Designing a minibinder against an ImmA/IrrE family metallo-endopeptidase

The site on this target, an ImmA/IrrE family metallo-endopeptidase from Lacticaseibacillus, mixes hydrophobic side chains on strands with charged and polar groups on the neighboring loops. A binder must cover the oily surface while compensating any polar group that it deprives of water. All structures and binding effects described here, however plausible, are predictions rather than measurements.

The target sequence is: MNEVALEILNRVMQFAFDHGISVEFARMDREQTPVVNTIRKLIILNSDWPNKNKFPFQAAHELGHILNGDRGQFHYIPRLFRSGVESRANQTALSLIVPMYFDEIDTENANVDKFMEDLAVPIEAKDDGINAIRAFYFDD

The starting binder, 75 residues long, is: MRVRDVLLVRLYTEDGVVQLFVTPRGFDVFFGDDIAFIDPETFEAEYGYDDPDSPRFREAVELAKRLARELARRR

Predicted complex (target, then binder):
């Protein structure tokens, strides 16, 4: 796990703690993504996830579900609507970790590709990442 | 830097995989998109979402309750 990812993970976990949200790790199948209980405010990350640099984003994504008030696994949620819920969780996740990552980086040195590489942010969230970076520097 | 991982126990059924996480606060159950919590003192279940037509999940939770009691006894 690189030093930047570890620092951001510690900040994300501190944020969770400050908001009464539990973050735990469990050994799972290598490809199993995190689980979340949004009612009990519990996040469980997969300690066997191959690229551990993704832990800050994975934790922030599940925090996004809790903070957004998602009860998303209601039996009636269509795949398309569920995709919208995931997109909003990504937006909340990036609104959390972008300020943590860029807080000592001047605007002219901001590099979205480096940010995404350092934290293994999925390519599907790149536009959300760009929007969060713009909001951080320019007060959206 | 984590002191230790929490325990996951998987129960494989014809209807899917019941995942029981043993945490410091009790037992968290996941079965597909459904969630429940089992109180570590009473072993009563609290369901996370309403699902009036989910006998499979109720059966999964009853199985998880039996496992939770067994895990607690062996400690």
């Amino acid at each position: 796990m690189n030093e930047v990812a570890l620092e951001i993970l510690n900040r994300v976990m501190q944020f969770a703690f400050d908001h009464g949200i539990s973050v735990e790790f469990a050994r799972m199948d290598r490809e199993q993504t995190p689980v979340v209980n949004t009612i009990r405010k519990l996040i469980i990350l997969n300690s066997d996830w191959p690229n551990k640099n993704k832990f800050p984003f994975q934790a922030a994504h599940e925090l996004g579900h809790i903070l957004n008030g998602d009860r998303g696994q209601f039996h009636y949620i269509p795949r398309l609507f569920r995709s919208g819920v995931e997109s909003r969780a990504n937006q909340t996740a990036l609104s959390l970790i972008v300020p943590m990552y860029f807080d000592e980086i001047d605007t002219e040195n901001a590099n979205v590709d480096k940010f995404m590489e350092d934290l293994a942010v999925p390519i599907e969230a790149k536009d959300d990442g760009i929007n969060a970076i713009r909001a951080f520097y320019f007060d959206d | 830097m984590r002191v230790r991982d929490v325990l996951l126990v998987r129960l494989y059924t014809e209807d899917g995989v019941v995942q029981l996480f043993v945490t410091p606060r009790g037992f968290d159950v996941f079965f597909g998109d459904d969630i429940a919590f089992i109180d570590p003192e009473t072993f009563e279940a609290e369901y996370g979402y309403d699902d009036p037509d989910s006998p499979r999940f109720r059966e999964a939770v009853e199985l998880a309750k039996r496992l939770a009691r067994e895990l607690a006894r062996r400690r």

Each trial alters the parent, the best design so far. Replacements are always in the binder, and target residues are identified as such.

Trial 1 makes the replacements R10->M and F30->A. R10 forms a salt bridge with target D29 and a hydrogen bond to target Q32, while F30 rests on target V35 and V36. The variant scores far below the parent, and the model cannot place it reliably. Lost charge pairing, lost hydrophobic cover or both may be responsible.

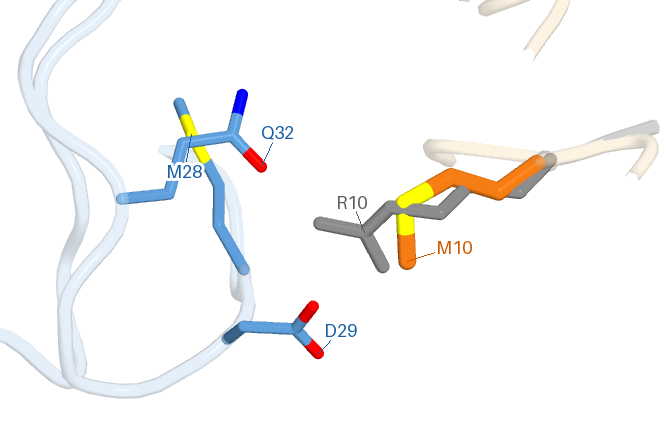
R10->M on the parent's pose, with the old side chain gray, the new one orange and target M28, D29 and Q32 blue. Dashes in these pictures mark polar contacts in a single prediction; the text counts only contacts that most of the models share.

Trial 2 combines I35->V and F37->A on the binder's fourth strand, where I35 touches target N37 and F37 lies against target R40. It ranks far worse. No dependable pose emerges, perhaps because the smaller side chains leave this strand with too little contact.

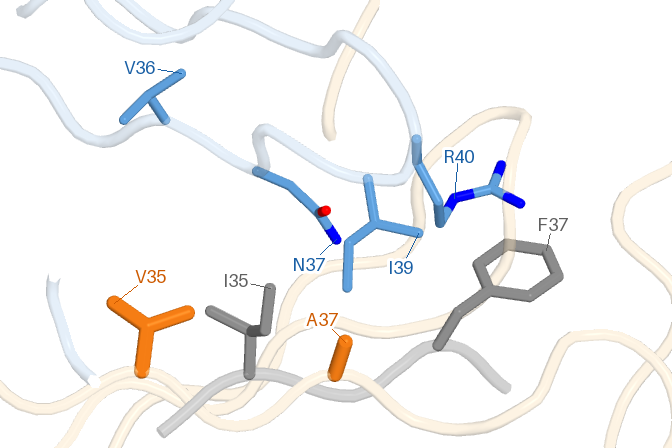
I35->V and F37->A on the parent's pose, near target N37, I39 and R40.

Trial 3 pairs R2->Y, in a loop without steady target contact, with F37->V, which replaces the ring against target R40. The pair is predicted to be very damaging, and its placement is uncertain. Position 37 is the likelier cause, since valine cannot offer arginine a broad, flat face.

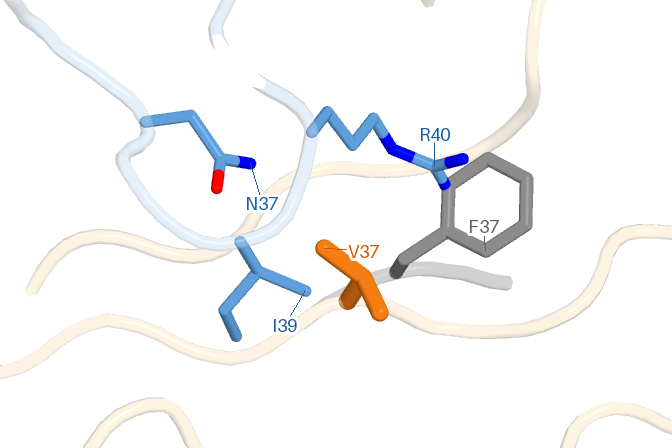
F37->V beside target N37, I39 and R40.

Trial 4 lengthens two acidic loop residues with D5->E and D53->E. D5 touches target F25 and A26 and hydrogen bonds to target S47, whereas D53 has no steady partner. The variant scores above the parent, and both replacements carry forward. E5 keeps the hydrogen bond and lies against target F25 and R27, while E53 stays out of contact. The longer reach toward a positive residue may explain the gain, though neither replacement is tested alone.

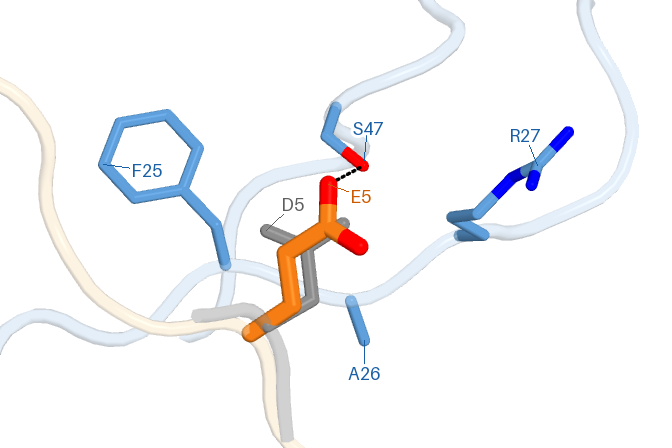
D5->E among target F25, A26, R27 and S47.

Trial 5 makes the single replacement V3->F, at a loop position touching target F25. It is predicted to be advantageous and joins the parent. The ring keeps that contact and also reaches target L9 and F55, probably burying hydrophobic surface that valine is too short to cover.

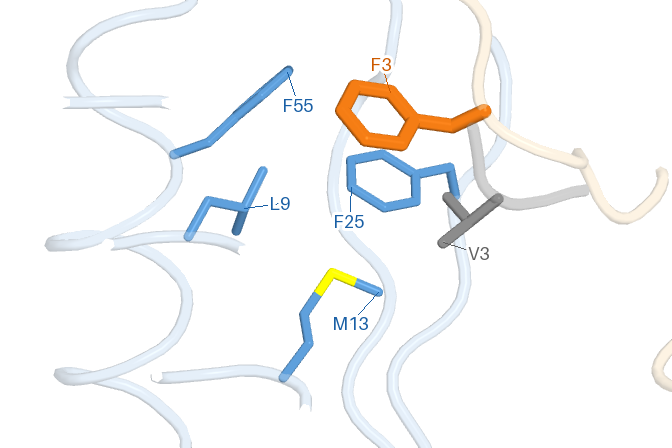
V3->F with target L9, M13, F25 and F55.

Trial 6 tests F3->L and V6->E. F3 covers the patch just described, and V6 lies against target E24 while its backbone hydrogen bonds to that of target F25. By the model, the variant is much less likely to bind, and it has no trustworthy pose. Repulsion between the new glutamate and target E24 is plausible, and losing the ring may add to the cost.

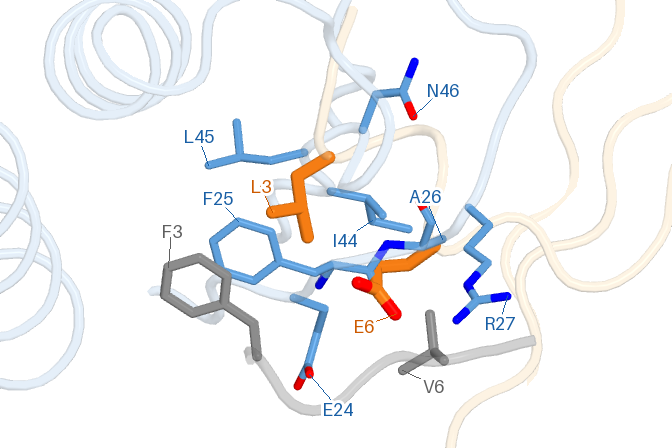
V6->E and F3->L on the parent's pose, near target E24, F25 and I44.

Trial 7 applies R10->F alone, replacing the partner of target D29 and Q32. The design ranks far worse. F10 finds no steady contact, and binder Y49 leaves target G72. This isolates the value of the arginine, whose charge and hydrogen bonding apparently matter more than bulk.

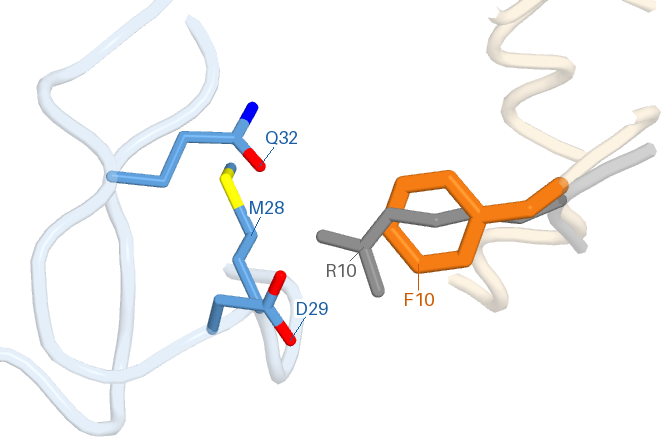
R10->F beside target M28, D29 and Q32.

Trial 8 introduces R2->V and D33->L. In this parent, R2 sits near the like charge of target R27, and D33 forms a salt bridge with target R82. Together they are predicted to be harmful. V2 makes no lasting contact, and L33 settles against target H75. Losing the salt bridge may outweigh any relief from repulsion.

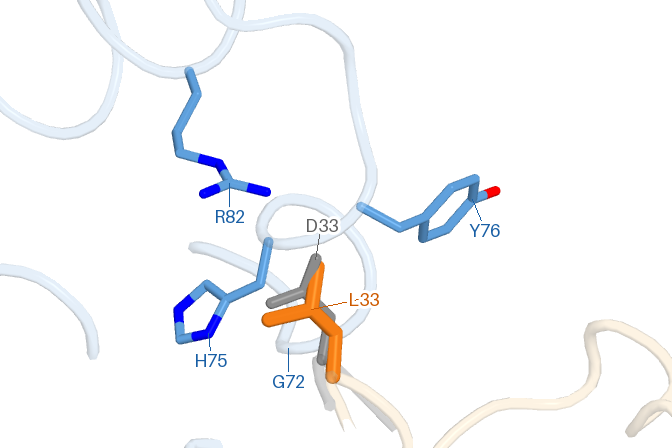
D33->L with target H75, Y76 and R82.

Trial 9 joins Q19->T with D34->L. Q19 hydrogen bonds to target Q32, and D34 only grazes target H75. The result scores far below the parent. Neither new residue holds a contact, and the salt bridge from binder D28 to target R40 also disappears. Threonine is probably too short to replace glutamine here, although the leucine may share the blame.

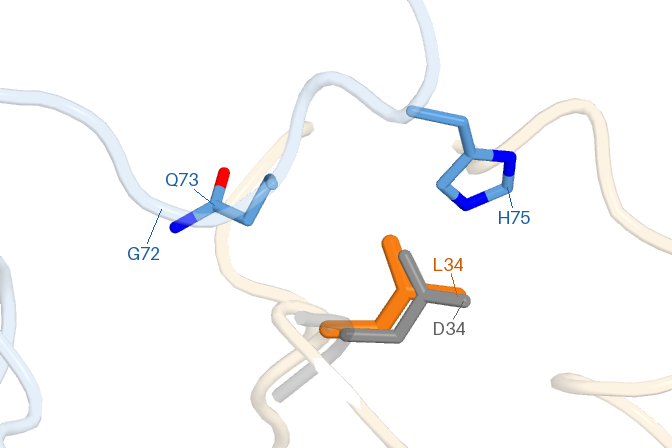
D34->L near target G72, Q73 and H75.

Trial 10 makes S54->N in a loop and L71->V in the helix, neither position being in steady contact with the target. The variant ranks better and becomes the parent. The new residues also stay clear of the target, so their own contacts do not explain the gain. Elsewhere, binder F30 now touches target N37, binder D34 hydrogen bonds to target Q73, and binder D51 forms a salt bridge with target R71, while binder Y49 leaves target G72. A small shift in the binder's shape or seating is a possible cause.

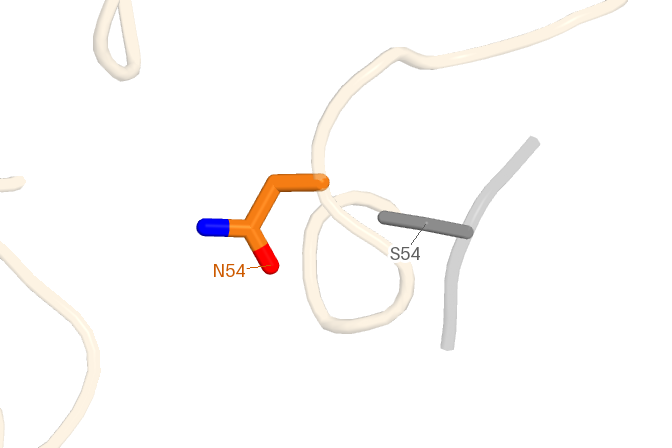
S54->N with the earlier binder laid onto the new pose and no target residue close enough to draw.

Trial 11 combines R10->Y and D28->Q. R10 engages target D29 and Q32, while D28 pairs with target R40 and touches target L42. The combination is predicted to be severely damaging, and the model finds no convincing arrangement. Each replacement removes the binder's half of a salt bridge, for which a neutral polar group is probably a poor substitute.

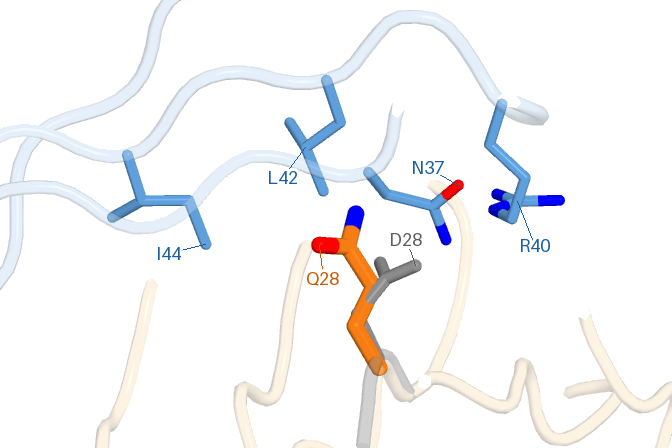
D28->Q on the parent's pose, near target N37, R40 and L42.

Trial 12 tries E5->Q and R10->Q. E5 lies along target F25, R27 and S47, hydrogen bonding to the last, and R10 holds target D29 and Q32. The variant ranks far worse. Q5 merely brushes target F25 and A26, Q10 only skims target Q32, and the polar links gained in trial 10 vanish. Given trial 7, losing the arginine could suffice, so the cost of neutralizing E5 remains unknown.

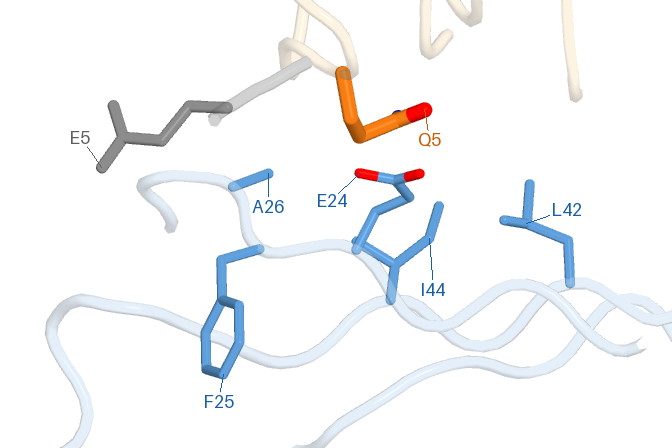
E5->Q with the earlier binder laid onto the new pose, near target E24, F25 and A26.

Trial 13 makes F21->Y and F37->L. F21 sits among target A26, M28, V35 and I44, and F37 covers target R40. The model rates this design much less likely to bind and cannot settle on a pose. A hydroxyl may be costly to bury in so nonpolar a pocket, and leucine, like alanine and valine, lacks an aromatic face for the arginine.

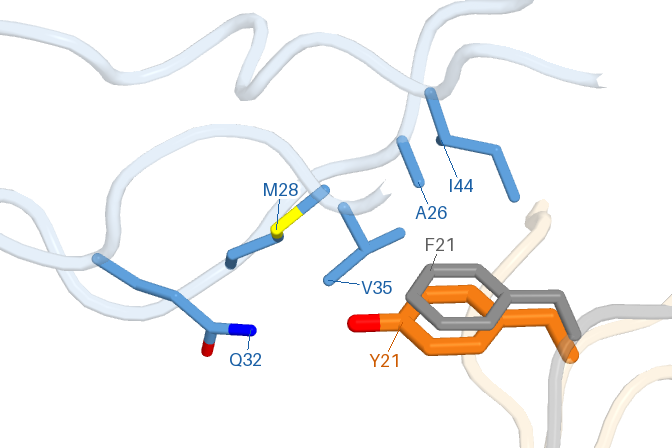
F21->Y on the parent's pose, among target A26, M28, V35 and I44.

Trial 14 tests L8->H, at a strand position resting on target M28. It scores below the parent. H8 keeps that contact and hydrogen bonds to the backbone of target R27, whose side chain gains a salt bridge with binder E5. However, binder D34 and Y49 both lose target Q73. The new bonds may not repay those losses and the cost of stripping water from histidine.

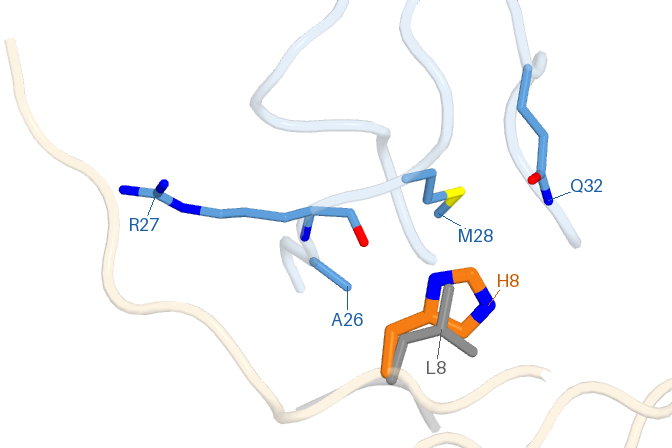
L8->H beside target A26, R27 and M28.

Trial 15 pairs V6->I with I35->V. V6 touches target E24 and bonds to the backbone of target F25, and I35 meets target N37. The pair is predicted to be tolerated, with no clear gain, so the parent stays. I6 keeps its contacts and adds target A26 and I44, V35 still reaches target N37, and binder D34 loses its bond to target Q73. Both replacements may be harmless, or their effects may cancel. This points toward F37->A as the main cause in trial 2.

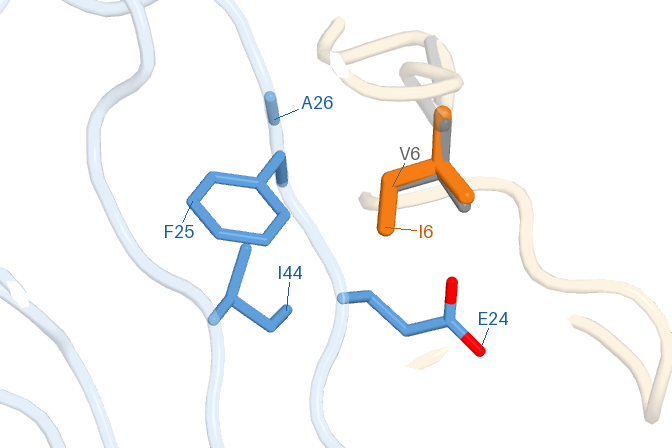
V6->I with target E24, F25, A26 and I44.

Trial 16 introduces E5->S and L8->F, replacing the glutamate along target F25, R27 and S47 and the leucine on target M28. The pair is predicted to be very harmful. S5 retains only glancing contacts and loses the hydrogen bond, while F8 still touches target M28. The links from binder D34 and Y49 to target Q73 and from binder D51 to target R71 are lost. Serine may be too short, or the larger ring may shift the binder.

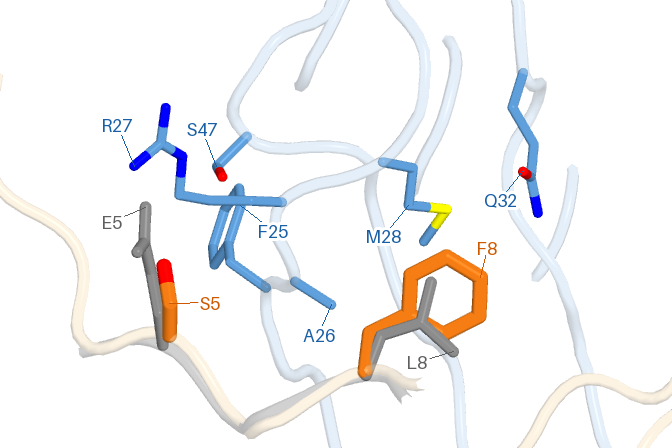
E5->S and L8->F near target F25, R27, M28 and S47.

The best design is therefore that of trial 10, which carries V3->F, D5->E, D53->E, S54->N and L71->V. It ranks far better than the start, and its interface is predicted with confidence.

Its sequence is: MRFREVLLVRLYTEDGVVQLFVTPRGFDVFFGDDIAFIDPETFEAEYGYDDPENPRFREAVELAKRLAREVARRR

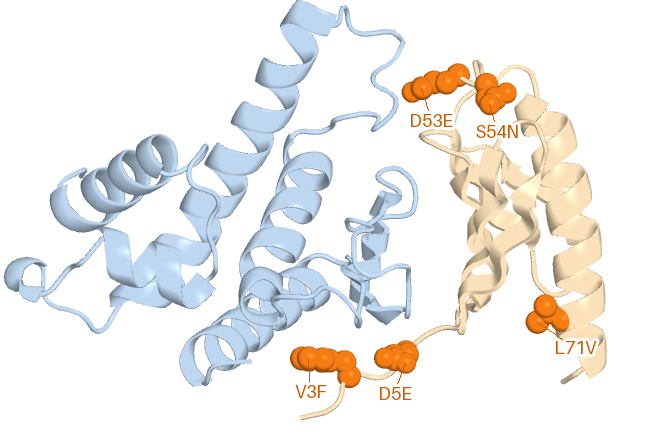
The whole final complex, with the target pale blue, the binder pale orange and side chains that differ from the start as orange spheres.

The predictions favor a binder that meets this target's hydrophobic surface with nonpolar side chains: phenylalanine at position 3 against target L9 and F25, and leucine at 8 on target M28. They also favor keeping phenylalanines at 21 and 30 around target V35 and at 37 against target R40, although that evidence comes from paired replacements. Positions 6 and 35 appear to accept valine or isoleucine, with the backbone of 6 bonded to target F25.

Among the polar contacts, the clearest predicted need is arginine at 10 for target D29 and Q32. The favored design also has glutamine at 19 for target Q32, glutamate at 5 for target R27 and S47, aspartate at 28 for target R40, and binder D34, Y49 and D51 engaging the target loop around R71 and Q73. The predictions argue against neutralizing the salt bridges, trimming the aromatic rings, placing an acid beside target E24, or putting polar groups where the target offers a hydrophobic contact.